An antibody Fv against a Rhizobium DUF1902 domain

The antibody covered one face of a helix in the DUF1902 domain-containing protein from Rhizobium, together with a neighbouring strand and nearby loops. This surface was rich in glutamate and aspartate, with aromatic and aliphatic side chains among the acids. All structures and all gains or losses in binding described here were computed, and none was checked by experiment.

Target: MTTIKRYQVEQHTACDGWTNTWTEEEGGETTLQTFSSRAEAMAALTEFLEDLRVAVEAGDMAETYHRADFRVRAVRSRAGVEA

Starting Fv: VH: EVQLVESGGGLIQPGGSLRLSCAASGLTVVPYRDSWVRQAPGKGLEWVSVIRTFGTTFYADSVKGRFTISRDNSKNTLYLQMNSLRAEDTAVYYCARKQTFTDSWGQGTLVTVSS VL: DIQMTQSPSSLSASVGDRVTITCQASQDIDKRLNWYQQKPGKAPKLLIYDTSKLETGVPSRFSGSGSGTDFTFTISSLQPEDIATYYCQQDYATPMTFGQGTRLEIK

The predicted pose of the binder on its target:
Amino acid sequence: MTTIKRYQVEQHTACDGWTNTWTEEEGGETTLQTFSSRAEAMAALTEFLEDLRVAVEAGDMAETYHRADFRVRAVRSRAGVEA
Amino acid sequence: EVQLVESGGGLIQPGGSLRLSCAASGLTVVPYRDSWVRQAPGKGLEWVSVIRTFGTTFYADSVKGRFTISRDNSKNTLYLQMNSLRAEDTAVYYCARKQTFTDSWGQGTLVTVSS
Amino acid sequence: DIQMTQSPSSLSASVGDRVTITCQASQDIDKRLNWYQQKPGKAPKLLIYDTSKLETGVPSRFSGSGSGTDFTFTISSLQPEDIATYYCQQDYATPMTFGQGTRLEIK
Repeated sequence: MTTIKRYQVEQHTACDGWTNTWTEEEGGETTLQTFSSRAEAMAALTEFLEDLRVAVEAGDMAETYHRADFRVRAVRSRAGVEA
Repeated sequence: EVQLVESGGGLIQPGGSLRLSCAASGLTVVPYRDSWVRQAPGKGLEWVSVIRTFGTTFYADSVKGRFTISRDNSKNTLYLQMNSLRAEDTAVYYCARKQTFTDSWGQGTLVTVSS
Repeated sequence: DIQMTQSPSSLSASVGDRVTITCQASQDIDKRLNWYQQKPGKAPKLLIYDTSKLETGVPSRFSGSGSGTDFTFTISSLQPEDIATYYCQQDYATPMTFGQGTRLEIK
């Protein structure tokens, strides 16, 4: 069993602290989203926060989170697709 | 990565309506934004509409009030409802999905508006 | 709306030539500029995003530079398969406008 270093976006929640709430979906399977580098995770977080801001400005969403409620952290994950 | 397939194009009279569909498959990751872009025969690309990650929509002035973009996340399908069609709406309509590291386009569906 | 003006509208060049296309925005768009390639009968393909970042799988002969209002797209050594129309697009603000396109042909 091999683990590899990956990165995830975490959101600070009142009940559970820093938690990865991001998911990805393929073929009906839902898994927690992780990234191969810190830069990739940061790029995705930047775009996510931009879209959140746009939604708040448009009145489509109430602002319920601060930007400081998000961070990128390293995690260890199983290498499930290695050859 | 993401594959997109448009459908719903065809020949329609001025003043008519059409609904275009864009079925997405493959890996879907947040954030993502879905767009319609059109190209009149022999002309350049014209941005039509976008629906952003959290559902906020924007439209080109030329279609505002006549076209509606929507997305059914449970079916992973993007729609463009086109009402009050005009001859100048004649174009190939492309759907596109931009995720952080991927930009995917369908092959387009032709809409012809002619009397 | 932000207008995007490409130059030239068309050009013809020989295999191996360095090709340069410019794109000017009517207002400051920071680095929010993309370059697309469209071959006849095909959907557009993203080559460069954020002014200078190559999309996955794009050959290194393609490059981009600029900021603010003035942007440049370069093919360092033109290949026969590069026959296409090239478009710049800003994604700084909606509507996310395209330039009028540059048709590139081989002599």

Residues are numbered sequentially along each chain. Antibody residues are marked VH or VL, and unmarked residues belong to the target. Each variant was compared with the parent sequence, the best design up to that point.

1. The variant VH V30F/P31E/T100S altered CDR-H1 and CDR-H3. VH Val30 had touched Phe48 and made a backbone hydrogen bond to Gln33. VH Pro31 had rested on Trp22, Ala44, Glu47 and Phe48, and VH Thr100 on Ala43, Ala44 and Glu47, hydrogen-bonding to the last. The variant scored far below the parent and could not be placed reliably on the target. A bulky ring may have crowded Phe48, or the new carboxylate may have been repelled by Glu47.

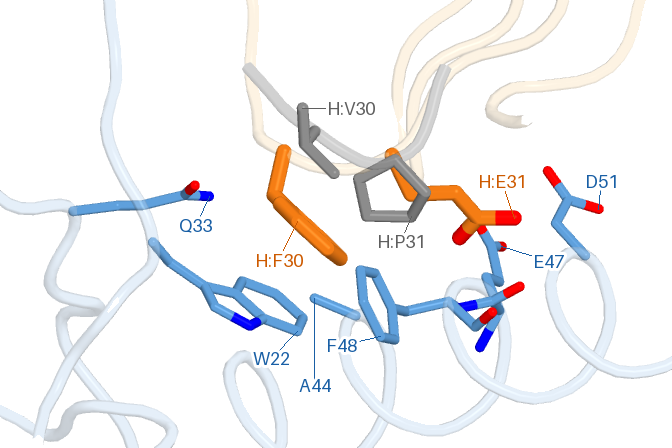
VH P31E and V30F overlaid on the parent pose near Trp22, Glu47 and Phe48, with old side chains gray, new ones orange and target residues blue. Dashes in these pictures mark polar contacts in a single prediction; the text follows the consensus of the predictions, so the two can differ.

2. VH T53S/T56G shortened two CDR-H2 threonines. VH Thr53 had hydrogen-bonded to Asp51 through both backbone and side chain, while VH Thr56 had touched Val54 and hydrogen-bonded to Asp60. The pair was predicted to be very harmful, leaving no dependable model of the complex. Glycine cannot supply a side-chain hydrogen bond, and both mutations may have loosened the loop.

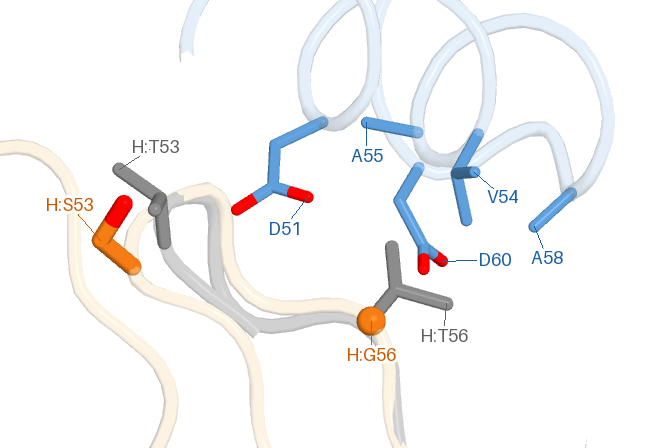
VH T56G and T53S overlaid on the parent pose beside Asp51, Val54 and Asp60.

3. In VH Y32N/T100A, the tyrosine had only grazed Asp51, whereas the threonine had lain against Ala43, Ala44 and Glu47. This variant came out ahead in the prediction and became the parent sequence. VH Asn32 made no lasting contact, and VH Ala100 just brushed Ala44 and Glu47. VH Arg33 gained a salt bridge to Glu47 as VH Arg52 lost one to Glu50. Smaller side chains may have let the loops settle differently, but neither mutation could be credited alone.

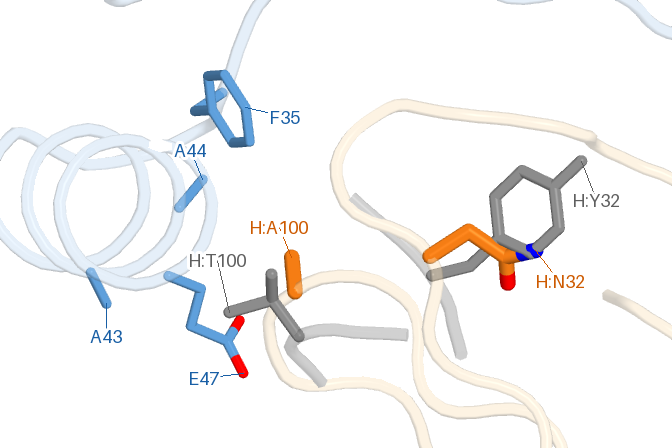
VH T100A and Y32N with Phe35, Ala43, Ala44 and Glu47.

4. VH L27E/T28Y changed the part of CDR-H1 beside the target strand, where VH Leu27 had touched Glu24 and VH Thr28 had formed a backbone-to-backbone hydrogen bond with Glu25. It was expected to reduce affinity sharply, and its position on the target was uncertain. Repulsion between the added glutamate and the run of Glu24, Glu25 and Glu26 was a plausible cause, although the large tyrosine may have contributed.

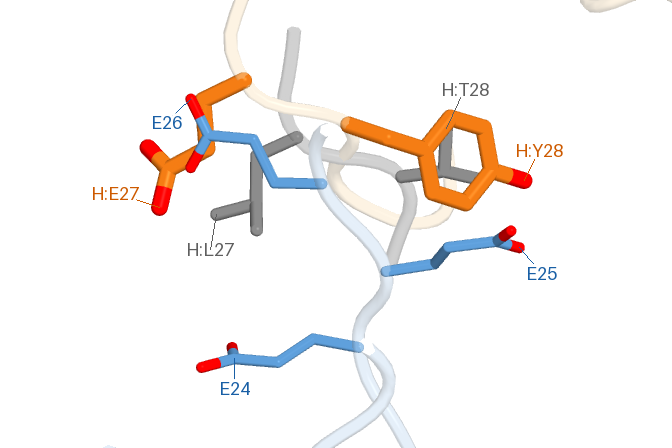
VH T28Y and L27E overlaid on the parent pose along Glu24, Glu25 and Glu26.

5. VH F54Y/A100G/F101M involved two loops. VH Phe54 had nestled among Phe48, Asp51, Leu52, Ala55 and Met61, VH Ala100 had skimmed Ala44 and Glu47, and VH Phe101 had leaned on Glu40. The variant fell far behind in the prediction, with no credible binding mode. Burying a tyrosine hydroxyl in a mostly nonpolar site may have been costly, as may a more flexible CDR-H3.

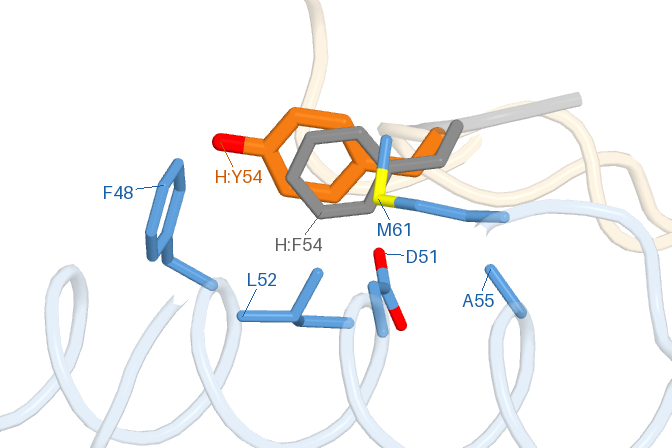
VH F54Y overlaid on the parent pose among Phe48, Leu52, Ala55 and Met61.

6. VH V29T/R33H/K98A replaced a valine that had touched Glu24 and Gln33, an arginine salt-bridged to Glu47, Glu50 and Asp51, and a lysine paired with Glu47. It was predicted to bind much more weakly, and no trustworthy complex emerged. Histidine is short and mostly neutral, so losing two positive charges opposite the acidic helix was the likely cause.

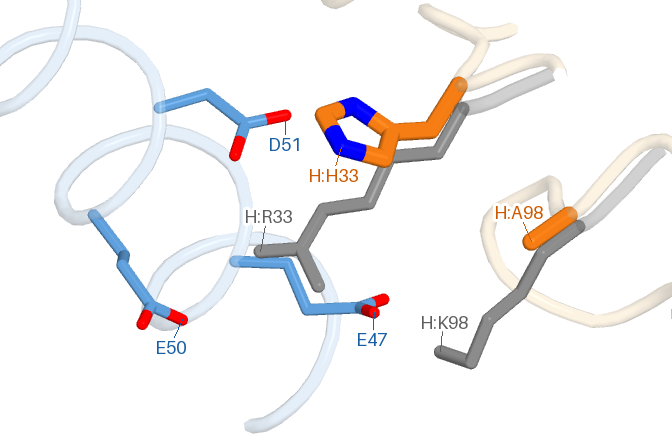
VH R33H and K98A overlaid on the parent pose facing Glu47, Glu50 and Asp51.

7. VH T28V/R33K exchanged the threonine whose backbone had bonded to Glu25 and the arginine that had bridged three helix carboxylates. The variant scored below the parent. VH Val28 only skimmed the strand, VH Lys33 kept just the Glu47 salt bridge, and VH Thr53 lost its backbone bond to Asp51. Lysine preserved the charge but probably could not span several acids as a broad guanidinium group can. The lost strand bond may also have mattered.

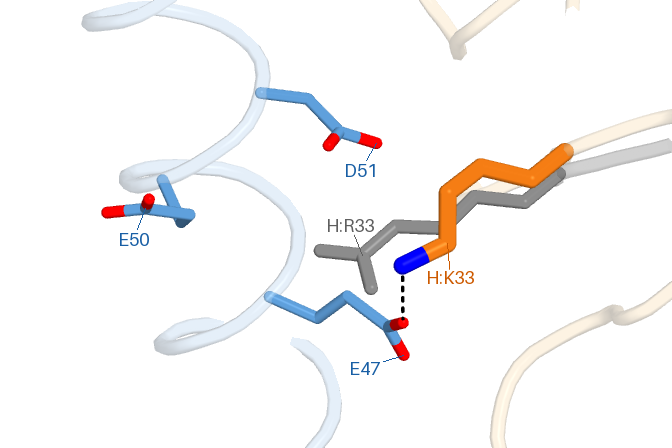
VH R33K with Glu47, Glu50 and Asp51.

8. In VH G26D/A100V/F101N, the glycine had made glancing contact with Glu25 and Glu26, the alanine had done so with Ala44 and Glu47, and the phenylalanine had covered Glu40. The combination was predicted to be severely harmful and gave no reliable docking. Possible reasons were another acid near the acidic strand, a branched side chain crowding the helix, and lost nonpolar packing on Glu40.

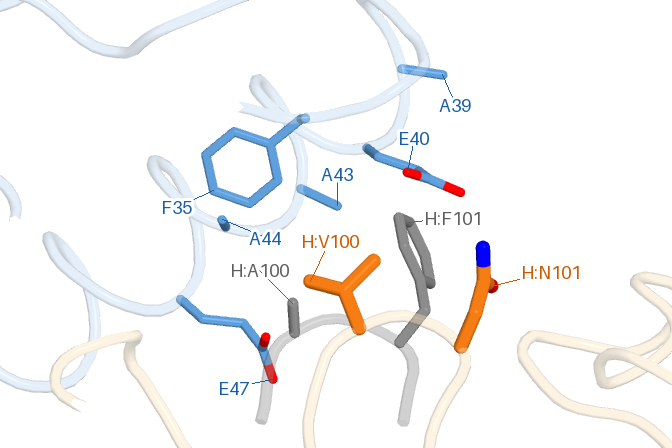
VH A100V and F101N overlaid on the parent pose near Glu40, Ala43, Ala44 and Glu47.

9. VH L27Q/T28Q/P31V lay wholly within CDR-H1. The leucine had touched Glu24, the threonine backbone had bonded to Glu25, and the proline had contacted Ala44, Glu47 and Phe48. The variant was predicted to bind more tightly and was carried forward as the parent. VH Gln27 lay against Glu26, VH Gln28 kept the backbone bond, and VH Val31 packed on Trp22 and Phe48. The hydrogen bond from VH Val30 to Gln33 and the salt bridge from VH Arg33 to Glu47 disappeared. Valine against two aromatic rings may have outweighed these losses, though its effect was not isolated.

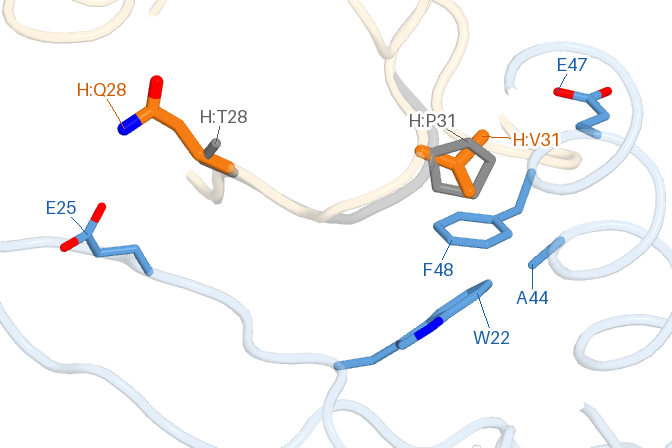
VH P31V and T28Q with Trp22, Glu25 and Phe48.

10. VH V31Q/F54Y/K98R altered the valine on Trp22 and Phe48, the phenylalanine against Phe48, Asp51, Leu52 and Met61, and the lysine paired with Glu47. It scored far below the new parent, and its orientation remained unresolved. Two mutations brought polar groups to the hydrophobic surface around Phe48, which seemed a likelier cause than the charge-preserving third.

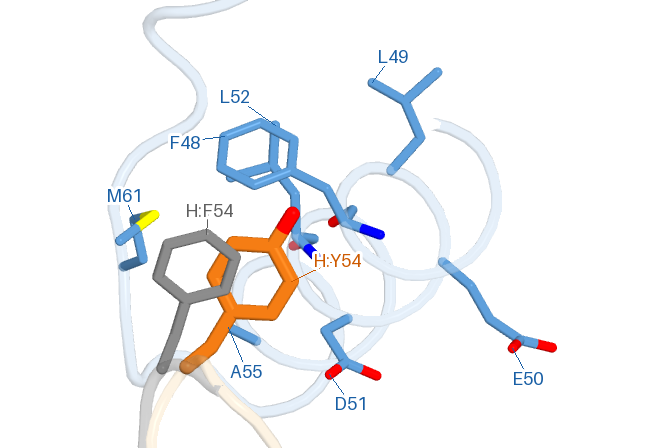
VH F54Y overlaid on the parent pose beside Phe48, Asp51, Leu52 and Met61.

11. VH Q27L/V29L was combined with VL S52T. VH Gln27 had touched Glu26, VH Val29 had touched Glu24 and Gln33, and VL Ser52 had made no persistent contact. The mutations were predicted to be harmless but brought no gain, so the parent was kept. VH Leu27 returned to Glu24, and VH Leu29 touched only Gln33. VH Arg33 regained its Glu47 salt bridge, and the VH Ala100 backbone bonded to the same glutamate. These extra polar contacts did not translate into a better result.

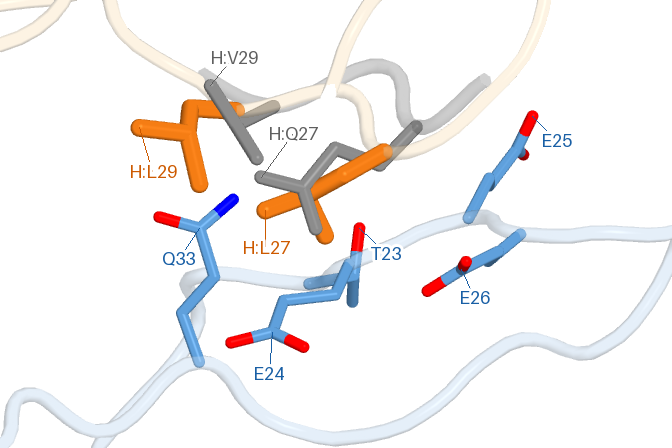
VH Q27L and V29L beside Glu24, Glu26 and Gln33.

12. VH R33Q/F101L was paired with VL R32W. VH Arg33 had formed salt bridges with Glu50 and Asp51, VL Arg32 had formed one with Glu50, and VH Phe101 had rested on Glu40. A large drop in affinity was expected, and no convincing complex was obtained. Removing both positive partners of Glu50 offered the simplest explanation.

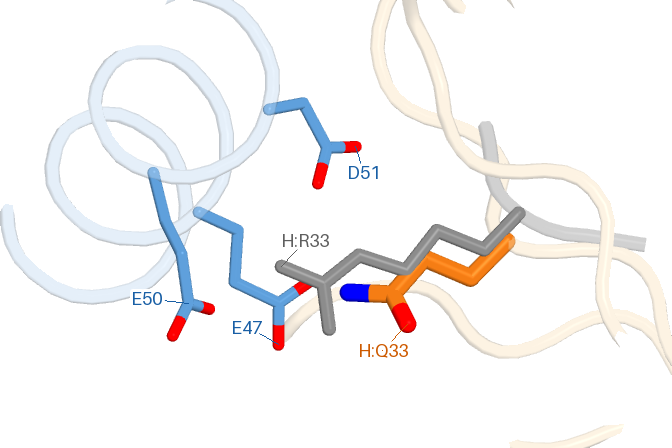
VH R33Q overlaid on the parent pose opposite Glu47, Glu50 and Asp51.

13. VH Q27L with VL T94H changed the glutamine on Glu26 and a CDR-L3 threonine that had no regular target contact. The variant came out level in the prediction and was not adopted. VH Leu27 again touched Glu24, which VH Val29 ceased to contact, and the VH Ala100 backbone bonded to Glu47. VL His94 made no stable contact. Leucine and glutamine thus appeared interchangeable at VH 27, suggesting that the gain in variant 9 arose at VH 28 or VH 31.

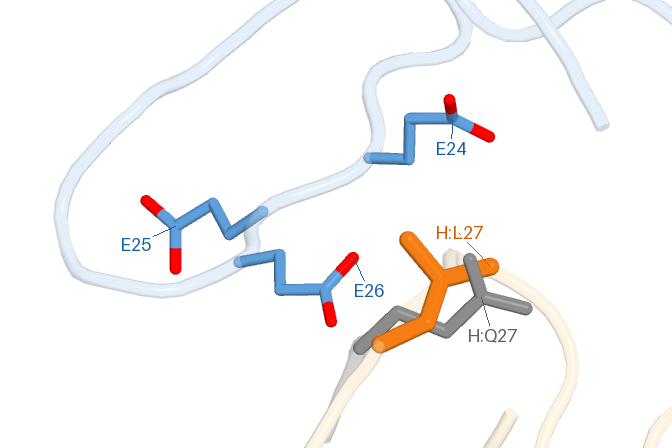
VH Q27L along Glu24, Glu25 and Glu26.

14. VH V30F/R52Y introduced two aromatic rings. The valine had packed on Trp22 and Phe48, and the arginine had lain across Asp51 and Val54, forming a salt bridge with the former. The variant was predicted to bind far more weakly, with no well-defined placement. As in variant 1, phenylalanine may have been too large at VH 30, but the lost salt bridge was also a candidate.

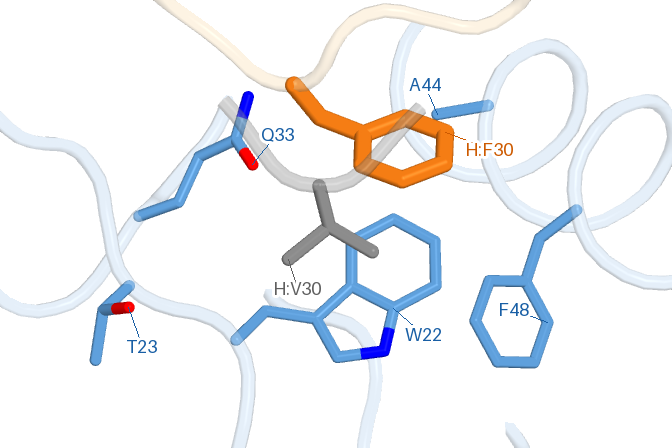
VH V30F overlaid on the parent pose near Trp22, Gln33 and Phe48.

15. VH F54I/A100K/F101K replaced the ring beside Phe48, Leu52 and Met61, the alanine on Ala44 and the ring on Glu40. It came out far behind in the prediction, and the model could not settle on a complex. Positive charge was evidently not enough, even on an acidic target. Isoleucine may have filled the hydrophobic site poorly, and lysine may have been too long to fit against Ala44.

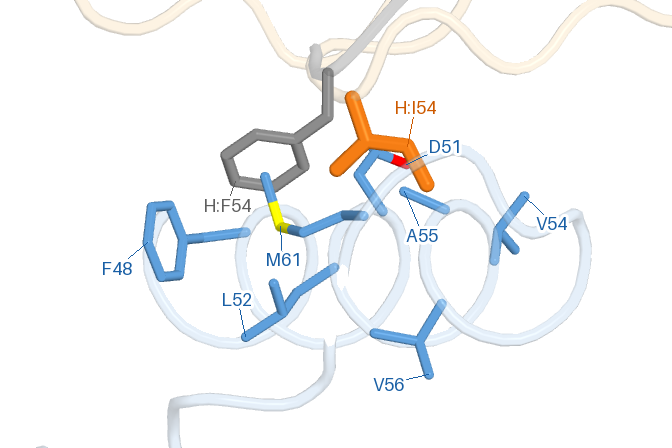
VH F54I overlaid on the parent pose among Phe48, Leu52, Ala55 and Met61.

16. VH R33H/R52E/T53I changed three partners of Asp51. Both arginines had formed salt bridges with it, VH Arg33 also reaching Glu50, and the threonine had hydrogen-bonded to it. The set was predicted to be highly harmful, and no reliable structure resulted. Asp51 probably lost most of its polar support while being made to face a like charge.

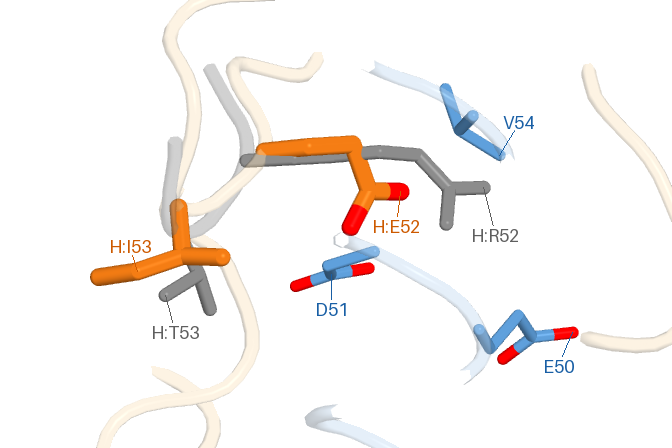
VH R52E and T53I overlaid on the parent pose near Glu50, Asp51 and Val54.

17. VH R52Y/F101L exchanged the arginine on Asp51 and Val54 and the phenylalanine on Glu40. The variant scored about the same as the parent, which was retained. VH Tyr52 packed on Asp51 and Val54 without a salt bridge, VH Leu101 touched Glu40 and Ala43, and VH Val29 lost contact with Glu24. Packing apparently sufficed at both mutated positions. This pointed to VH V30F as the problem in variant 14, and to one or both arginine mutations in variant 12.

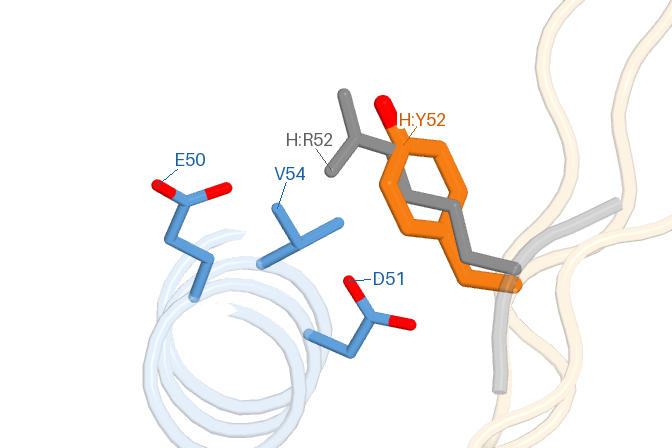
VH R52Y with Glu50, Asp51 and Val54.

The best design overall was variant 9, which carried VH L27Q/T28Q/P31V/Y32N/T100A and an unchanged VL. It scored above the starting Fv, although its interface was predicted with only moderate confidence.

Final Fv: VH: EVQLVESGGGLIQPGGSLRLSCAASGQQVVVNRDSWVRQAPGKGLEWVSVIRTFGTTFYADSVKGRFTISRDNSKNTLYLQMNSLRAEDTAVYYCARKQAFTDSWGQGTLVTVSS VL: DIQMTQSPSSLSASVGDRVTITCQASQDIDKRLNWYQQKPGKAPKLLIYDTSKLETGVPSRFSGSGSGTDFTFTISSLQPEDIATYYCQQDYATPMTFGQGTRLEIK

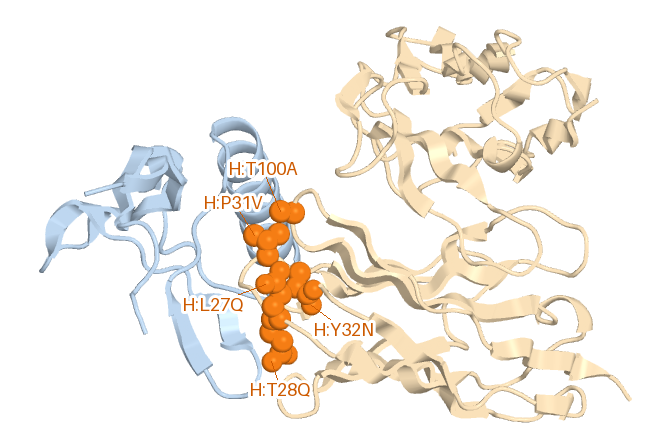
The final complex, with the target pale blue, the antibody pale orange and side chains that differ from the start as orange spheres.

Most mutations were tested in groups, so preferences at single positions remained inferences. On the acidic helix, the predictions favored arginine at VH 33 for Glu50 and Asp51, supported by VL Arg32 at Glu50 and VH Lys98 at Glu47. They also favored keeping VH Thr53 and VH Thr56 as hydrogen-bond partners for Asp51 and Asp60. The hydrophobic surface was best served by compact valines at VH 30 and VH 31 against Trp22 and Phe48, and by phenylalanine at VH 54 against Phe48, Leu52 and Met61. Alanine suited VH 100, and both improved designs kept the backbone bond from VH 28 to Glu25.

There was latitude for leucine or glutamine at VH 27, arginine or tyrosine at VH 52, and phenylalanine or leucine at VH 101. The predictions argued against adding acids near the target's carboxylates, placing polar groups around Phe48, putting bulk at VH 30 or VH 100, and replacing VH Arg33, even with lysine.